Sequence changes in a nanobody designed against ribosomal silencing factor RsfS

Target, RsfS from the Bacteroidota/Chlorobiota group: MTNINQPAKQQFEHAFSGDSPDSKQIVELVTEALASKKGKDITVLDVSELTTLTDYFVVCHGTSDVQIKALADAVEEDLREKSGERVWKKEGLQGRAWVILDFVNIVVHIMSKEKREYYGIERMWNDAKVTHIAEEETE

Starting nanobody (VHH): QLQLVESGGGLVQAGGSLRLSCTASGSTVGMGWFRQGPGKEREFVAYIGWPGILTYYADSVKGRFTISRDNAKNTLYLQMNSLKSEDTAVYYCAAEDKERPKRFVWGKGTRVTVSS

In silico complex, binder last:
């Protein structure tokens, strides 16, 4: 009966079995990894009450294709080493202007500034609870 | 209320191709395709997130089927290549309603028959 009302997420739950760890702690690890590679405008969107797609989006942009890759690598490596969380799915677009890391309850978007503004993930989720991560000031 | 209308089903020979479409009457989040073969339970085929980069496939269709979406037209697609007799089923579109959080809606389905 309930399966007809929740078709997509239920089919994936086998692959993600077990209680989720504290998602806020995992979000903190993600934002720290992005900050360590100087990710720009790191923003957390809590969509847990808005969709079944995920609980959190973490969005940032990089200034070059090389930095975007470095940001993505840092997140993946740090989460594996510090929490045991493994990326479930990774997508990289041609030209490496947009990388997505799917950790099931957390989806990380690392983009060029142009792609970030064009696709409008933050605009789509303008009713989410938003946390902006302060950038480290350099002198 | 969000409504989904599938089209593109039909009869096709094994090894052939078919493209299914599903048009939504309103804003959607994730969208997907499911299918139900004769005497079988409904099973997952493919799912696509918003805006449309993350895709997920059942093992039985990986490499043969491609899910995509055109958000400007509120339309979901399933390109089915290298069709096999076991792909014979009624294919259903499903989508999460952006305006009614966490509510999924189903289409009425479109029939695909793959002949040998």
């Amino acid at each position: 009966m309930t399966n007809i009302n929740q078709p997509a997420k239920q089919q994936f739950e086998h692959a993600f079995s077990g209680d989720s760890p504290d998602s806020k702690q995992i979000v903190e690890l993600v934002t720290e990894a992005l900050a360590s590679k100087k990710g720009k405008d790191i923003t957390v969107l809590d969509v847990s009450e808005l969709t079944t797609l995920t609980d959190y989006f973490v969005v940032c942009h990089g200034t070059s294709d090389v930095q975007i890759k470095a940001l993505a690598d840092a997140v993946e490596e740090d989460l594996r080493e510090k929490s045991g969380e493994r990326v479930w799915k990774k997508e990289g677009l041609q030209g490496r202007a947009w990388v997505i890391l799917d950790f099931v309850n957390i989806v990380v978007h690392i983009m060029s500034k142009e792609k970030r503004e064009y696709y409008g993930i933050e605009r789509m989720w303008n009713d989410a609870k938003v946390t902006h991560i302060a950038e480290e000031e350099t002198e | 209320q969000l409504q989904l209308v599938e089209s593109g089903g039909g009869l096709v020979q094994a090894g052939g191709s078919l493209r299914l479409s599903c048009t939504a009457s309103g804003s959607t989040v994730g969208m997907g395709w499911f299918r139900q073969g004769p005497g079988k339970e409904r099973e997952f085929v493919a799912y696509i997130g918003w805006p449309g980069i993350l895709t997920y496939y059942a093992d039985s269709v990986k490499g043969r089927f491609t899910i995509s979406r055109d958000n400007a037209k509120n339309t979901l697609y399933l390109q089915m290549n290298s069709l096999k007799s076991e792909d014979t089923a009624v294919y259903y579109c499903a989508a999460e309603d952006k305006e009614r959080p966490k509510r999924f809606v189903w289409g009425k389905g479109t029939r695909v028959t793959v002949s040998s």

In the starting model, the nanobody covers helical target residues P7, A8, Q11 and F12, the S48–L53 loop, a strand surface including W88, K89, W98, I100 and D102, and a hydrophobic patch of I121, M124 and W125. All structures and binding outcomes here are computed, not measured. Numbering is sequential along each chain and follows no antibody scheme. Each round changes the parent sequence, meaning the best binder so far.

In round 1, Y47F/L54R is predicted to improve binding. Binder L54 lies against target E91, I100 and D102, a partly acidic setting for leucine. Arginine instead forms a salt bridge with D102 and hydrogen bonds to the target backbone at L53 and V104. Binder F47 keeps target F12 and L53 but leaves A8. The charge pairing is a plausible cause, though neither change is isolated. Both are carried forward.

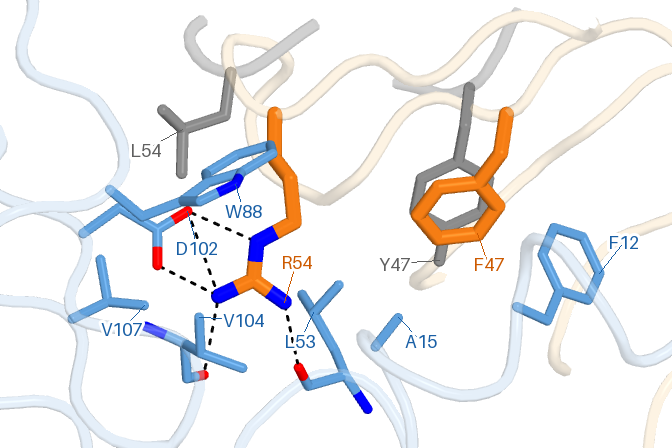
Y47F/L54R, with old side chains in gray, new ones in orange, and target residues including F12, L53, D102 and V104 in blue. These views use one predicted model apiece and draw its polar contacts as dashes; some don't hold up in repeat predictions, and the text doesn't count them.

In round 2, T28S/K98D is strongly disfavored by the calculation, which cannot place the binder reliably. Binder T28 only grazes target M124, whereas K98 rests on M124 and W125 and pairs with target D127. Aspartate would put like charges together, a likely but unisolated cause.

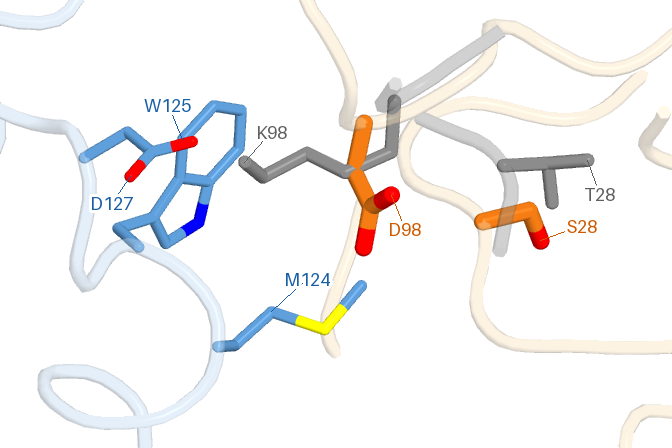
T28S/K98D with target M124, W125 and D127.

Round 3, P51V/Y56Q, comes out far behind in the prediction and yields no dependable model of the complex. In the parent sequence, P51 meets target H109 and Y56 meets target W88. Losing proline's rigidity, the aromatic contact, or both could be responsible.

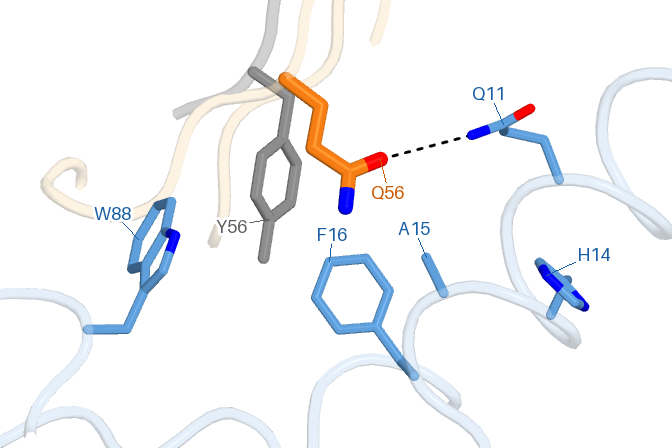
Y56Q near target Q11, F16 and W88.

For I53V/R54Y in round 4, the predicted effect is strongly negative, and the binder's placement becomes uncertain. Valine shortens a side chain that lies on target E91 and I100, while tyrosine cannot reproduce arginine's salt bridge to target D102.

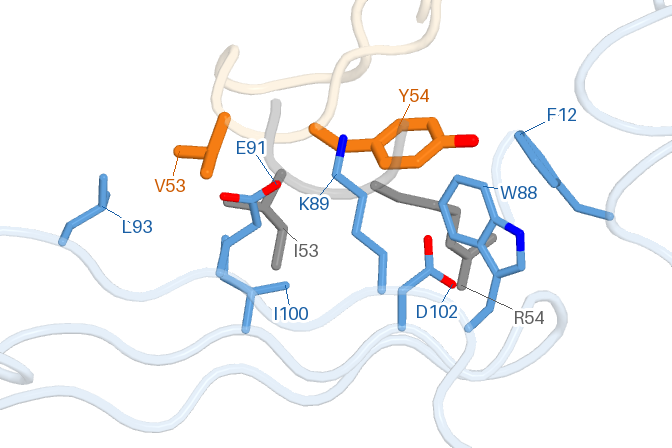
I53V/R54Y with target K89, E91, I100 and D102.

In round 5, I53W is predicted to be advantageous. The isoleucine contacts target E91 and I100 and makes a backbone hydrogen bond to K89. Tryptophan keeps only I100 of these but reaches target D102 and V107, suggesting that a broad ring covers the strand surface better. W53 joins the parent sequence.

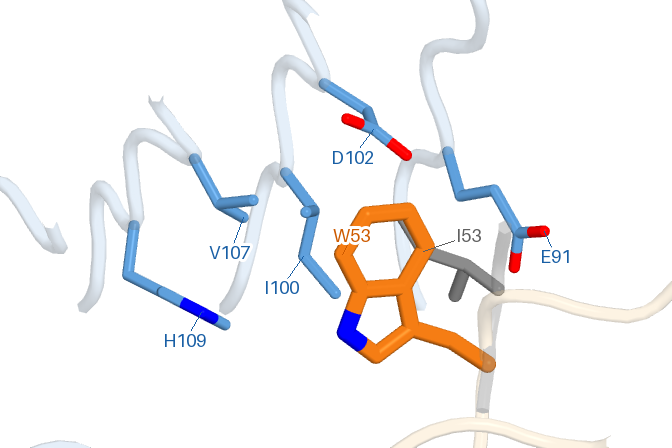
I53W among target E91, I100, D102, V107 and H109.

Round 6 introduces R54I/K98R, which is predicted to impair binding. Binder R98 retains lysine's contacts with target M124, W125 and D127 and adds a hydrogen bond to the M124 backbone. Binder I54 gives up the salt bridge to target D102 and the bonds to the target backbone, making it the likelier liability.

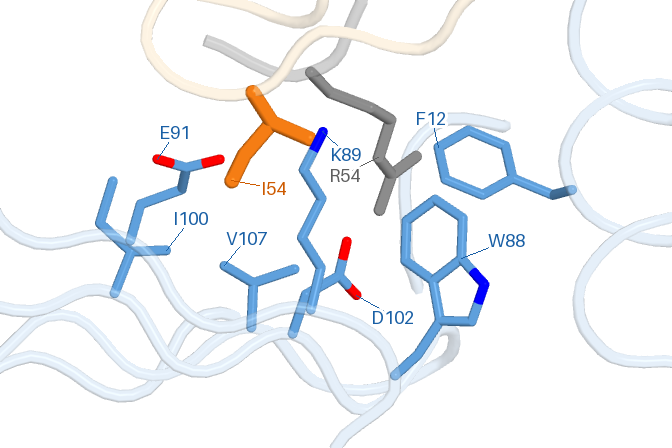
R54I with target W88, E91, I100 and D102.

V29I/W50F, in round 7, comes out behind in the prediction. Binder I29 adds target M124 to its contacts with L53 and W125, but F50 keeps only M124 where tryptophan also spans I121 and W125. The binder shifts as well, so the smaller ring is only one possible explanation.

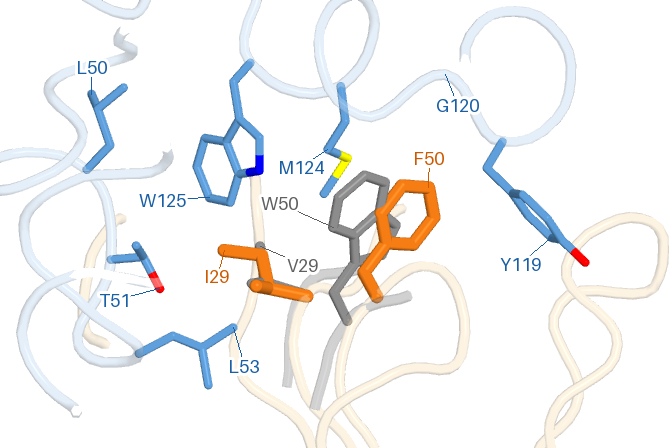
V29I/W50F near target L53, M124 and W125.

In round 8, the calculation favors G30A/A94Y. Binder Y94 reaches target P7, where alanine has no stable contact, and binder F34, F44 and F47 gain contacts along the same helix. Neither glycine nor alanine at binder position 30 steadily engages the target, so any contribution there may be indirect. Both changes are kept, with their shares unresolved.

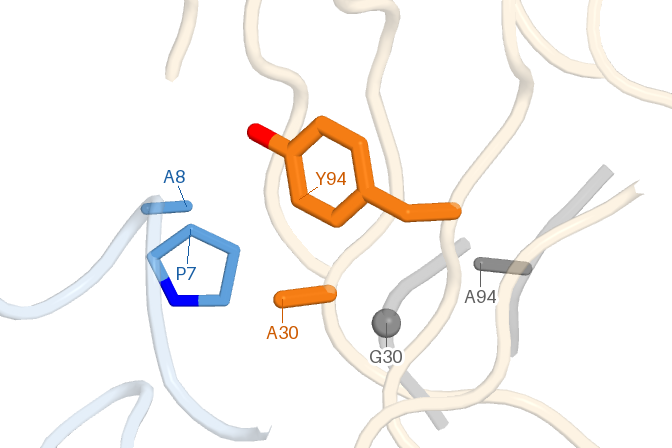
G30A/A94Y with target P7 and A8.

Round 9, P51S, is predicted to be severely damaging. Proline sits against target W98, whereas serine merely brushes Y119, and the neighboring binder W50 loses target W125. The proline probably supplies both a nonpolar surface and a restraint on its loop.

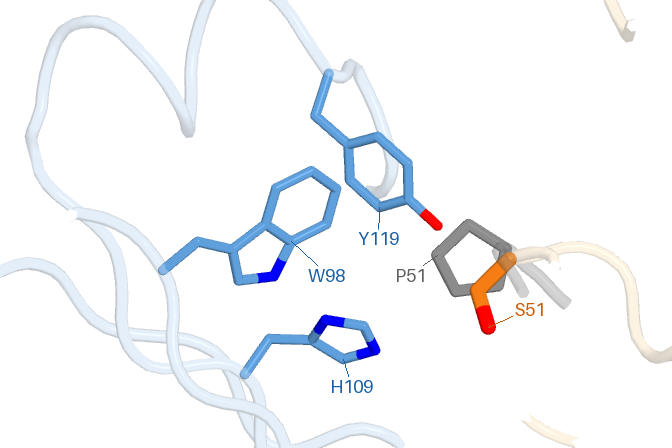
P51S near target W98, H109 and Y119.

In round 10, the predicted effect of T28Y is negative. Threonine and tyrosine both only skim target M124, so the contacts do not explain the result.

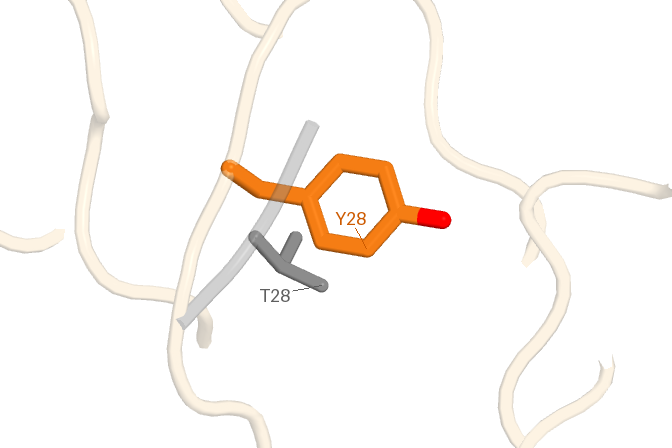
T28Y, with no target residue close enough to be drawn.

Round 11, T28Y/G49T, comes out ahead in the prediction. Binder T49 settles against target L53, which glycine scarcely reaches, while Y28 stays peripheral. Binder A30 also gains target L53, V29 gains M124 and P51 gains I121, although W50 releases I121 and W125. Since T28Y alone is disfavored on the same parent, the benefit points to G49T, probably through closer packing around target L53. Both changes are carried forward.

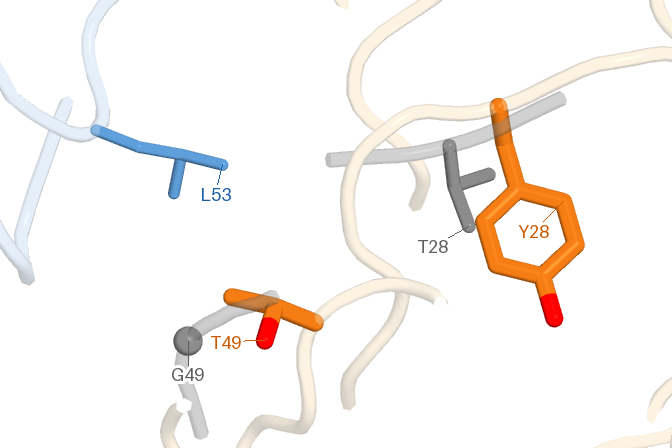
T28Y/G49T with target L53.

In round 12, A30V/P101G is predicted to impair binding greatly, leaving no trustworthy arrangement of the complex. In the parent sequence, A30 touches target L53 and P101 touches target L50. Valine may crowd the former contact, and glycine may remove the latter and loosen the binder loop.

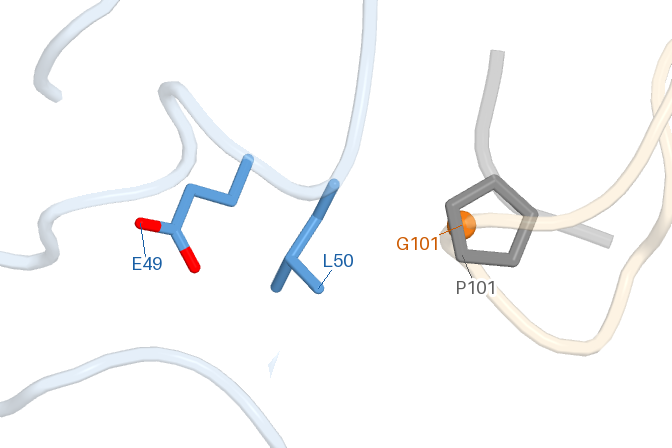
P101G beside target E49 and L50, with the variant laid onto the earlier design's pose.

The calculation strongly disfavors F47I/Y94L in round 13. Binder F47 spans target A8 and F12, but isoleucine retains only F12, and position 94 has marginal contact before and after. Binder T55 also loses its backbone hydrogen bond to target K89, and Y56 loses target W88. Removal of the ring at 47 is the more plausible cause.

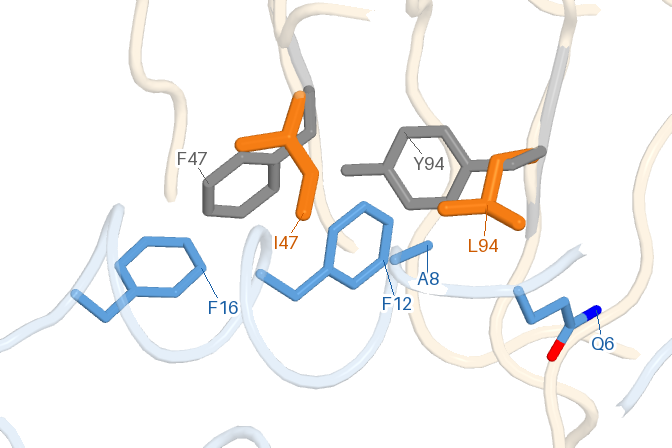
F47I/Y94L near target A8 and F12, with the old binder laid onto the new pose.

Round 14, Y28L/R54H, falls far behind in the prediction. Binder position 28 remains at the fringe. H54 hydrogen-bonds to target D102 but lacks arginine's salt bridge and its bonds to the target backbone, and the binder shifts, with F47 leaving target F12. A shorter, largely neutral donor seems a poor substitute.

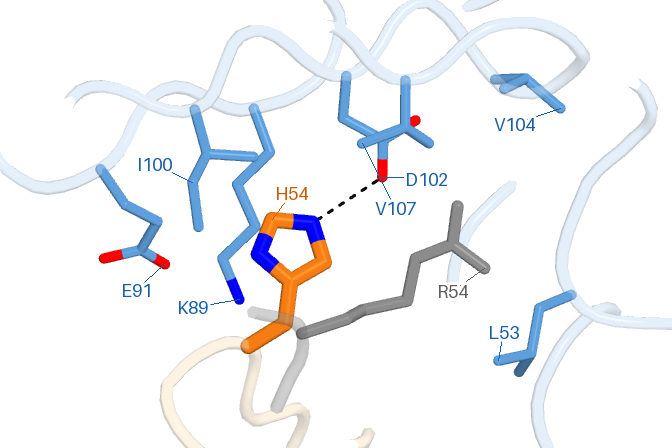
R54H with target L53, K89, D102 and V104.

In round 15, the reversion Y94A is predicted to be tolerated, with essentially no difference. Tyrosine by now only grazes target P7, and alanine only grazes F12, while binder F34 trades P7 for Q11 and F12. The large side chain appears dispensable in this background. The parent sequence keeps Y94.

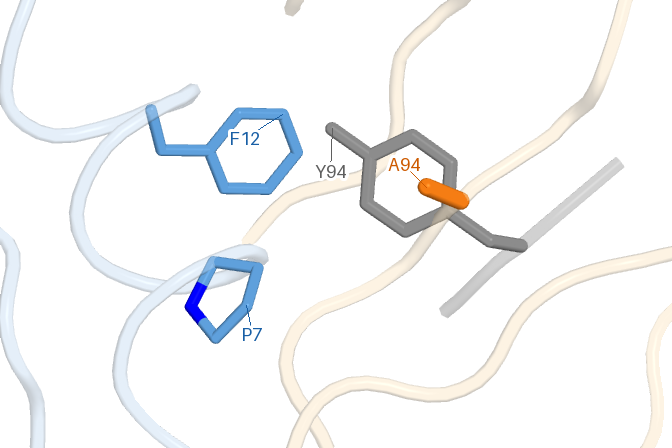
Y94A near target P7 and F12.

For R54P/F104L in round 16, the predicted effect is sharply negative. Proline removes arginine's polar network and its contact with target F12. Binder F104 lies against target Q6 and T52, whereas leucine makes only a faint contact with I4. The binder moves, and either loss could contribute.

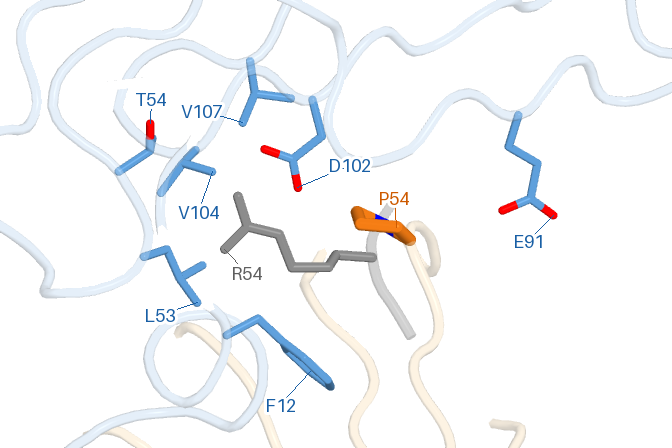
R54P with target F12, E91, D102 and V104.

In round 17, P51A/G52L is predicted to be highly damaging. Alanine nearly loses proline's contact with target I121, and binder position 52 has no steady partner either way. Binder W53 loses target H109, and T55 its bond to target K89. Replacing adjacent proline and glycine residues may reshape the loop.

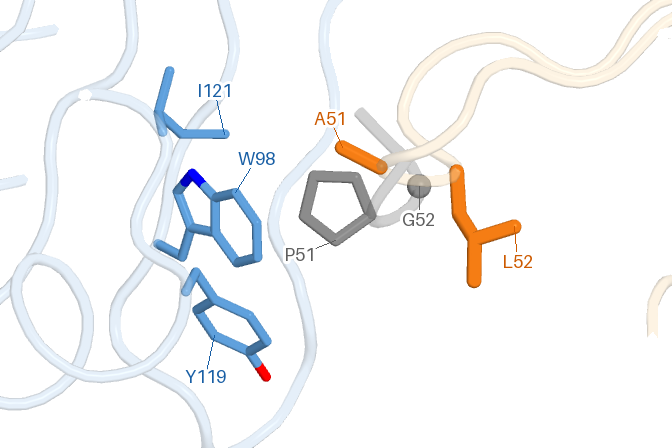
P51A/G52L near target W98, Y119 and I121.

The best design is that of round 11, which carries T28Y/G30A/Y47F/G49T/I53W/L54R/A94Y. It comes out far ahead of the starting nanobody in the prediction, and its interface is modelled with confidence.

Final nanobody: QLQLVESGGGLVQAGGSLRLSCTASGSYVAMGWFRQGPGKEREFVAFITWPGWRTYYADSVKGRFTISRDNAKNTLYLQMNSLKSEDTAVYYCYAEDKERPKRFVWGKGTRVTVSS

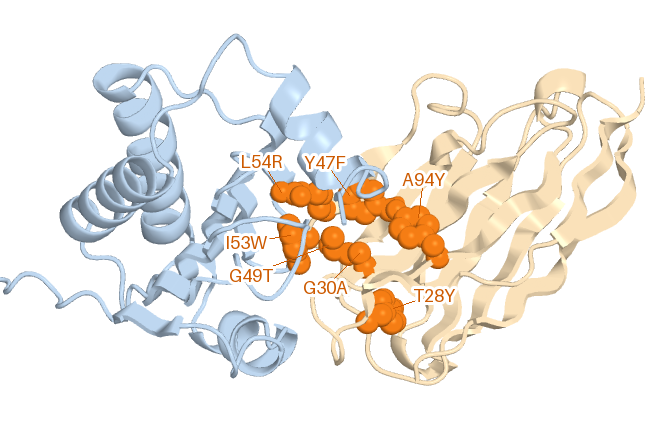
The whole final complex, with the target in pale blue, the binder in pale orange, and side chains that differ from the start as orange spheres.

Against this target, the predictions favor hydrophobic coverage anchored by specific charge pairs. Binder position 54 is best served by arginine, which reaches target D102 and the backbone of L53 and V104. Beside it, the favored residues are tryptophan at 53, spread over target L53, F57, W98, V107 and H109, and proline at 51. Compact binder side chains V29, A30 and T49 surround target L53, aromatic F47 and Y56 cover target F12, and W50 meets target M124. Binder K98 supplies a positive charge for target D127. Binder E96 and K102, never varied, hydrogen-bond to the target's S48–T52 stretch, with P101 and F104 packed alongside.

The predictions argue most directly against replacing binder P51. On the evidence of paired changes, they also disfavor removing R54, placing an acid at 98, and reducing or removing the rings at 47, 50, 56, 101 or 104. Bulk at the peripheral binder positions 28 and 94 shows no predicted benefit of its own.